Nanobody design against a bacterial TNase-like protein

The target is a bacterial TNase-like domain-containing protein, possibly just one domain of it. The site combines a loop with a largely hydrophobic helical surface that also carries two lysines.

Target sequence: MLLELLLVISVIDGDTVKVLDKNNKQITVRLASIDAPERKQPFGTKSKRMLANLIGNKRVDLDCPKKDRYQRQICTITLNGVDINLKMVAKGGAWVYRQYYSGVNYIAVENFAKKNKIGLWHTSEYAAVPPWKWRKNKKNR

Starting nanobody (VHH): EVQLVESGGGVVQPGGSLRLSCVASRIEGFFFYWAWYRQTPGNQRDWLATITFFGTRGYADSVKGRFTVSRDNAKNTVYLQMNSLRPEDTALYYCRDGFFDYWGQGTLVTVSS

Predicted starting complex, target first:
Amino acid sequence: MLLELLLVISVIDGDTVKVLDKNNKQITVRLASIDAPERKQPFGTKSKRMLANLIGNKRVDLDCPKKDRYQRQICTITLNGVDINLKMVAKGGAWVYRQYYSGVNYIAVENFAKKNKIGLWHTSEYAAVPPWKWRKNKKNR
Amino acid sequence: EVQLVESGGGVVQPGGSLRLSCVASRIEGFFFYWAWYRQTPGNQRDWLATITFFGTRGYADSVKGRFTVSRDNAKNTVYLQMNSLRPEDTALYYCRDGFFDYWGQGTLVTVSS
Repeated sequence: MLLELLLVISVIDGDTVKVLDKNNKQITVRLASIDAPERKQPFGTKSKRMLANLIGNKRVDLDCPKKDRYQRQICTITLNGVDINLKMVAKGGAWVYRQYYSGVNYIAVENFAKKNKIGLWHTSEYAAVPPWKWRKNKKNR
Repeated sequence: EVQLVESGGGVVQPGGSLRLSCVASRIEGFFFYWAWYRQTPGNQRDWLATITFFGTRGYADSVKGRFTVSRDNAKNTVYLQMNSLRPEDTALYYCRDGFFDYWGQGTLVTVSS
């Protein structure tokens, strides 16, 4: 798949953005391998703001080997040689999503963020419930 | 906290070479991304090169083939080897932590014709 620099026009949450393609059509991009706090989950607004500060209104490189069942592009985003998905993990803005990630590098970076209490790892309140569990808990009140 | 210190800048003739160093103090072992930038007066800092802890390297088109980034993890040091230098490479060169966005103070490179 030939990927070019595409403009990030909005940041929806800490793992979802919209970009413009060459035809000025909007594409919804889900950041691969990570799961950010939901919008109403603790740290959710901070996670969104973090991603917006990193890539909002910038042209980024996308590597998008898959689409999900909702037709979102599942991508690794790179800016100036830096994996932004991984940067979100390093800054404590998202969990590694183990269901979809089987490598070692993201885990090592997540462990670094946990050890150093970075971002969402700063307090136990933010870290208590990962997003996949938060989504289930709000249904089971 | 991280402190980044660049060195190796100086004056060189066109076509010459320089090797810049950036030493990190006070961090154990996890500089996942290191980057080099440069800045000319009145302009924003331009990205040049990135090296990851895992060995992957990236370069801006303007320096590809002339500049090489490398790292020595035992010394917490990253290098920028600059070959075939041109007058337009004259700039203040900065080292940057790619994840936590710390900057060094810069080292000046002058390529005089």

All structures and binding effects here are computed, and none has been measured. Numbering is sequential along each chain, not by an antibody scheme.

At the start, binder Y33 lies against target G81, V82 and D83, while binder W47 and T50 hydrogen-bond to the backbone of target N80. In CDR3, F99 and F100 cover the helical surface, and D101 forms a salt bridge with target K87. Each variant is built from and compared with the reference, the best design so far. Mutations are always in the binder.

Variant 1. F54G in CDR2 is predicted to improve binding and becomes the reference. Removing the ring gives up a contact with target N105, while binder F99 gains one with target V109. The nanobody may settle better without this bulk.

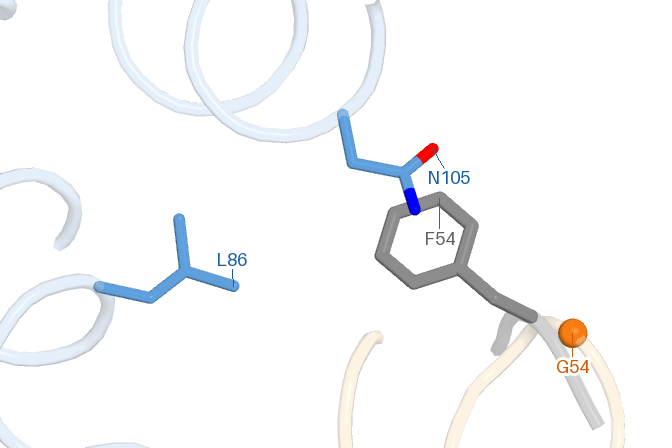
F54G near target L86 and N105, with the old side chain gray, the new residue orange and target residues blue. Only one of the repeated predictions is pictured each time, with dashes for its possible hydrogen bonds; some don't hold up in repeat predictions, and the text doesn't count them.

Variant 2. F30W in CDR1 with F99Y in CDR3 gives a large predicted loss. Residue 30 moves from target F112 to A108, and residue 99 loses target V82, L86 and V109. Binder Y33 also leaves target V82. The added bulk or the hydroxyl may fit this nonpolar surface poorly.

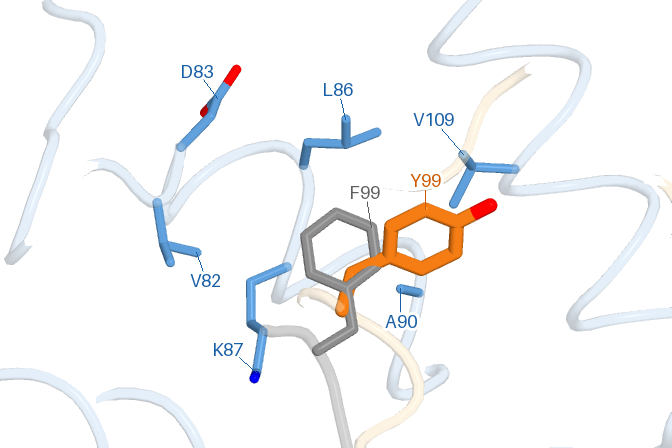
F99Y with target V82, L86, K87, A90 and V109.

Variant 3. With G58A in CDR2 and F99L, predicted affinity increases, and both are kept. A58 only grazes target G81, and L99 retains just target L86 and K87. Binder D101, however, gains a salt bridge to target K91, and binder F30 reaches target A108. The smaller leucine may let its neighbors sit better, although its effect is not isolated.

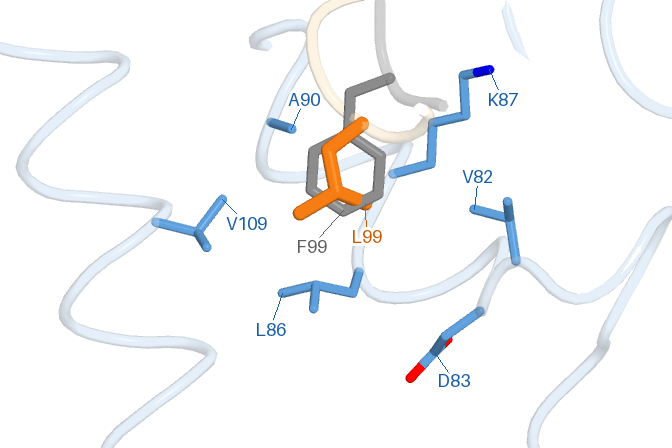
F99L with target V82, L86, K87, A90 and V109.

Variant 4. Combining Y33Q in CDR1, T50F in CDR2 and L99F makes the modelled interaction much weaker. The nanobody can no longer be placed reliably, so its new contacts are unknown. Phenylalanine at 99 works in earlier references, which casts more suspicion on replacing Y33 and T50, both of which hold the target loop.

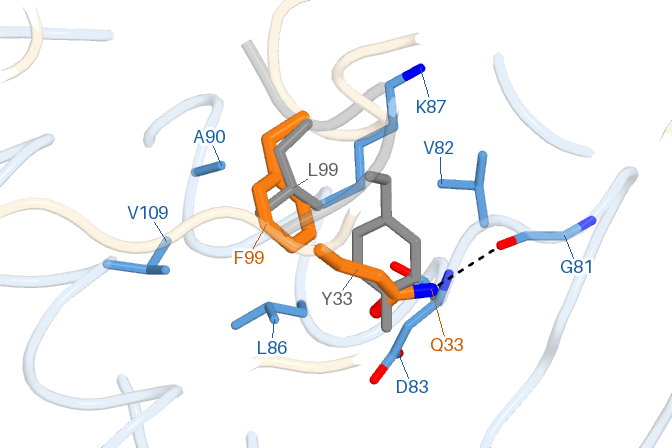
L99F and Y33Q with target G81, V82, D83, L86 and K87.

Variant 5. F30V leaves predicted affinity about the same, so the reference stands. The ring touches target A108, V109 and F112, whereas valine makes no lasting contact. That packing appears dispensable.

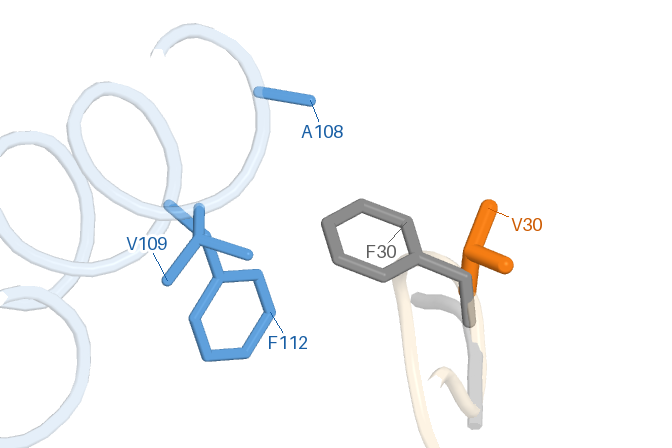
F30V with target A108, V109 and F112.

Variant 6. Y33K with D101Y in CDR3 is computed to be highly unfavorable. No reliable bound structure emerges. The pair removes both the ring lying on target G81, V82 and D83 and the carboxylate paired with target K87 and K91, and either loss could be responsible.

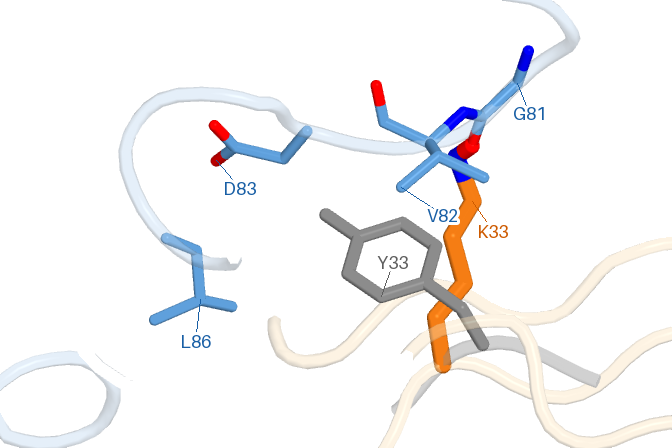
Y33K with target G81, V82, D83 and L86.

Variant 7. E28R in CDR1 brings no clear predicted gain or loss and is not kept. The glutamate has no stable target contact, and arginine only brushes target F112, so charge here seems to matter little.

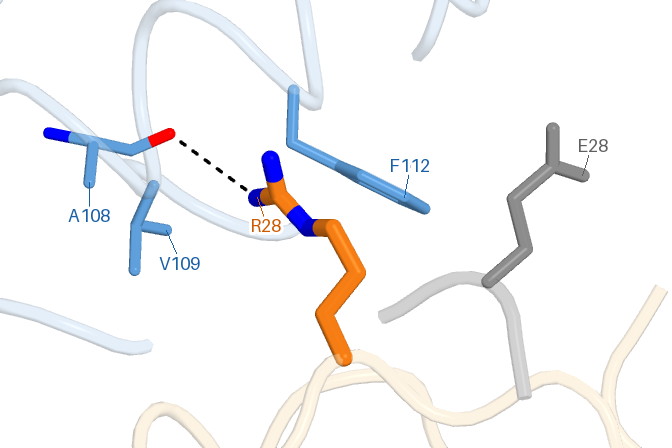
E28R with target A108, V109 and F112, the old binder laid onto the new pose.

Variant 8. After F32S in CDR1, the modelled interaction is about as strong as before, and the reference stays. Serine gives up the ring's contacts with target N105 and V109. New packing of binder Y33 on target L86 and binder F53 on target N105 may compensate.

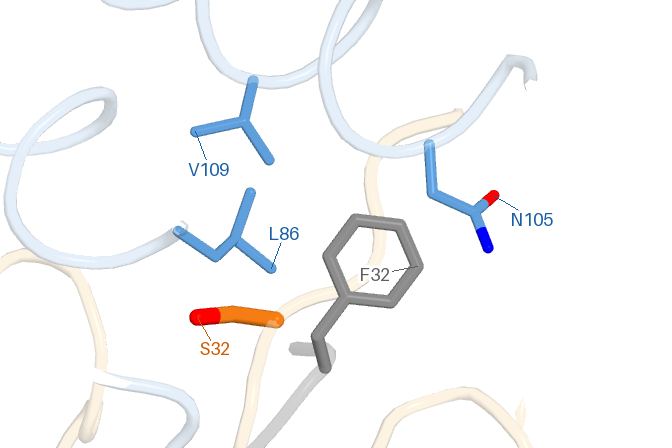
F32S with target L86, N105 and V109.

Variant 9. G29R and F32M, both in CDR1, are computed to be roughly neutral and are not carried forward. R29 finds no steady partner. Methionine, flexible and hydrophobic, takes over the ring's contacts with target N105 and V109.

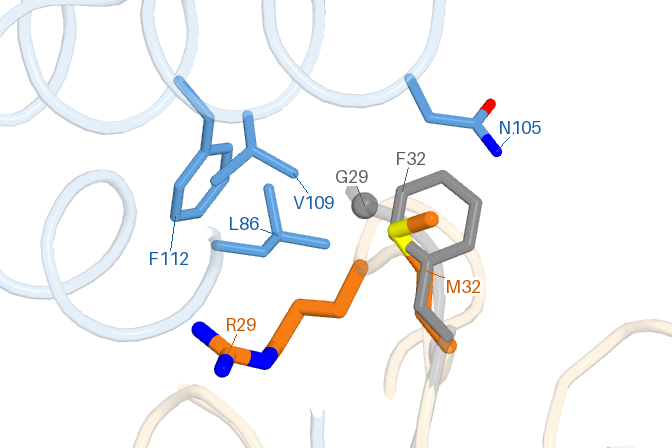
F32M and G29R with target L86, N105, V109 and F112.

Variant 10. F32L with T56R in CDR2 yields a predicted gain and becomes the reference. Leucine keeps target N105 but loses V109, and residue 56 has no persistent target contact before or after. The contacts do not explain the gain.

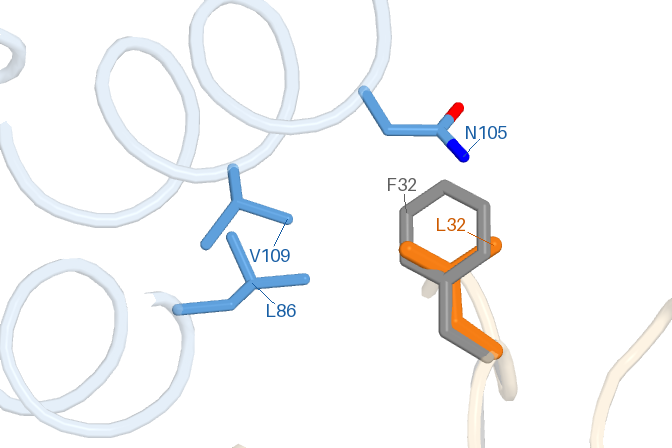
F32L with target L86, N105 and V109.

Variant 11. With Y33W and the CDR3 mutations R96N and L99W, predicted affinity decreases sharply. W33 trades target G81 and D83 for L86 and K87, the former partners of binder L99, while W99 moves to target A90, V109 and F112. The tryptophans may be too large for the original arrangement. R96N removes a positive charge near target K87, but any benefit is outweighed.

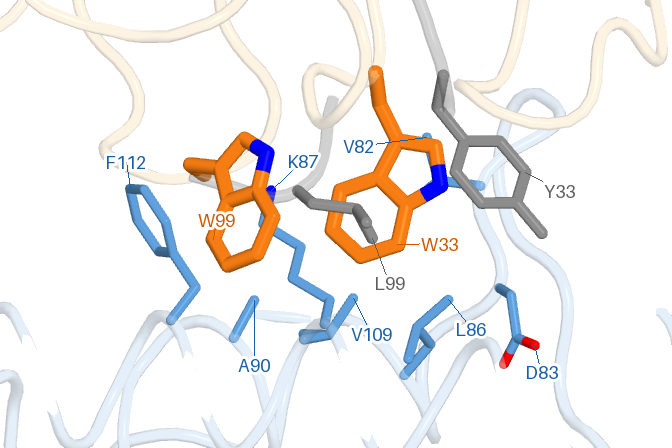
L99W and Y33W with target V82, L86, K87, A90, V109 and F112.

Variant 12. G29I and F31I in CDR1, with G98E in CDR3, make the modelled interaction stronger, and all three are kept. I29 adds hydrophobic packing on target V109 and F112, and binder E28 now meets F112 too. E98 rests against target V82 while keeping its backbone hydrogen bond to target K87. Residue 31 still makes no steady contact, so the gain plausibly comes from giving the two glycine positions side chains.

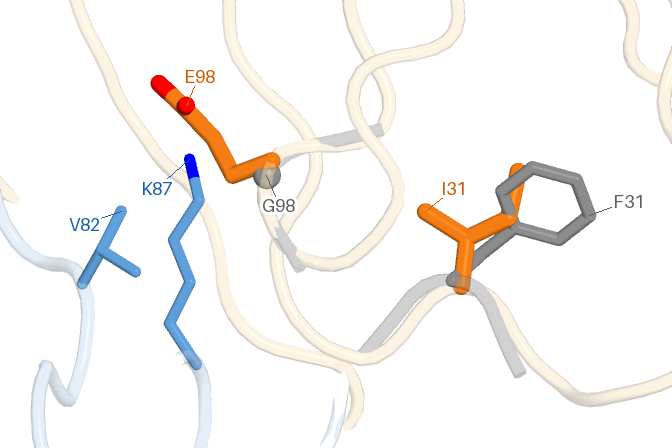
G98E and F31I with target V82 and K87.

Variant 13. Y33P with L99I is predicted to impair binding severely. I99 still touches target L86 and K87, but proline loses all of the tyrosine's contacts. The nanobody shifts, with binder V2 and I27 replacing E28 and I29 against target F112. The missing ring, or proline's constraint on the backbone, is the likelier cause.

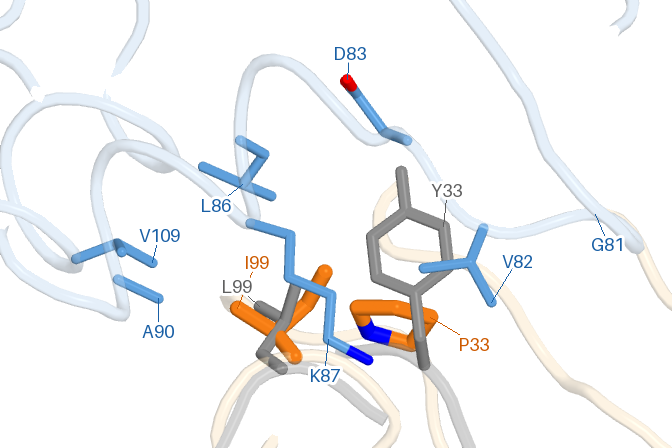
L99I and Y33P with target G81, V82, D83, L86 and K87.

Variant 14. Y33I with L99Y produces a large predicted loss. I33 barely reaches target G81, and binder W47's packing and T50's hydrogen bond at target N80 both disappear. Y99 adds contacts with target V82 and D83, including a hydrogen bond to the D83 backbone, but apparently cannot make up for the looser hold on the loop.

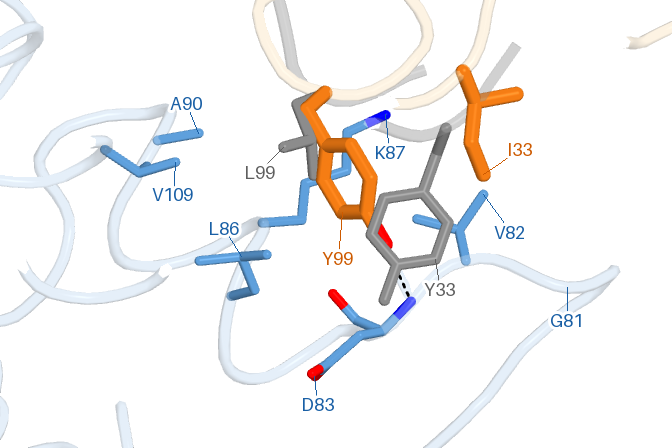
L99Y and Y33I with target G81, V82, D83, L86 and K87.

Variant 15. T50M with E98D and F100R in CDR3 is computed to be strongly unfavorable. Methionine lacks threonine's hydroxyl and loses the hydrogen bond to target N80. The shorter D98 no longer reaches target V82. R100 keeps target F112 but loses A90 and I118, and brings a charge to a hydrophobic patch. Any of these could contribute.

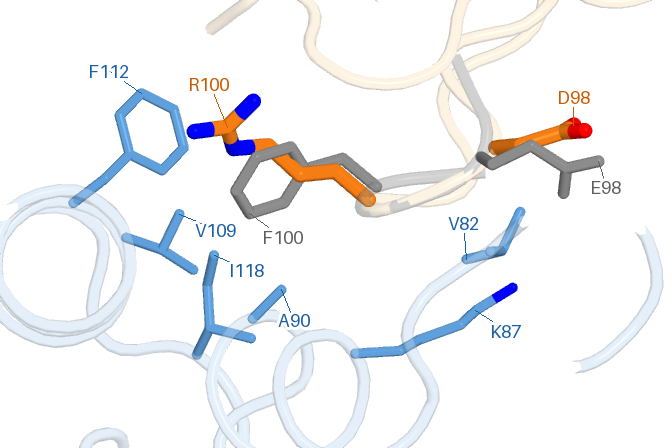
F100R and E98D with target V82, K87, A90, F112 and I118.

The best design is variant 12, which carries G29I, F31I, F32L, F54G, T56R, G58A, G98E and F99L. It is predicted to bind far better than the starting nanobody, and its interface is modelled with confidence.

Final sequence: EVQLVESGGGVVQPGGSLRLSCVASRIEIFILYWAWYRQTPGNQRDWLATITFGGRRAYADSVKGRFTVSRDNAKNTVYLQMNSLRPEDTALYYCRDELFDYWGQGTLVTVSS

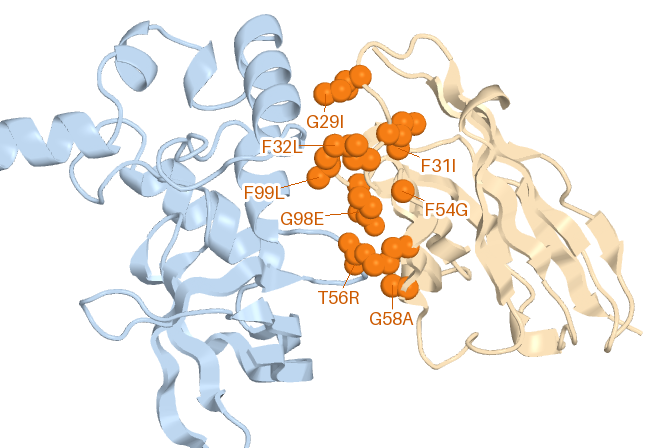
The final complex, with the target pale blue, the binder pale orange and side chains that differ from the start as orange spheres.

At the target loop, the predictions favor a binder with tyrosine at 33 lying across target G81, V82 and D83, and with W47 and T50 donating hydrogen bonds to the backbone of target N80. Every variant that replaces Y33 or T50 shows a large predicted loss, although neither is ever mutated alone.

On the helices, they favor leucine at binder 99 against target L86 and K87, phenylalanine at 100 against target A90, F112 and I118, and aspartate at 101 paired with target K87 and K91. Binder I29 and E98 extend the packing, while binder positions 28, 30 and 32 tolerate some change. The combinations to avoid, by these predictions, are those that disturb the hold on the loop, put tyrosine or tryptophan at binder 99, or remove the ring at 100 or the negative charge at 101.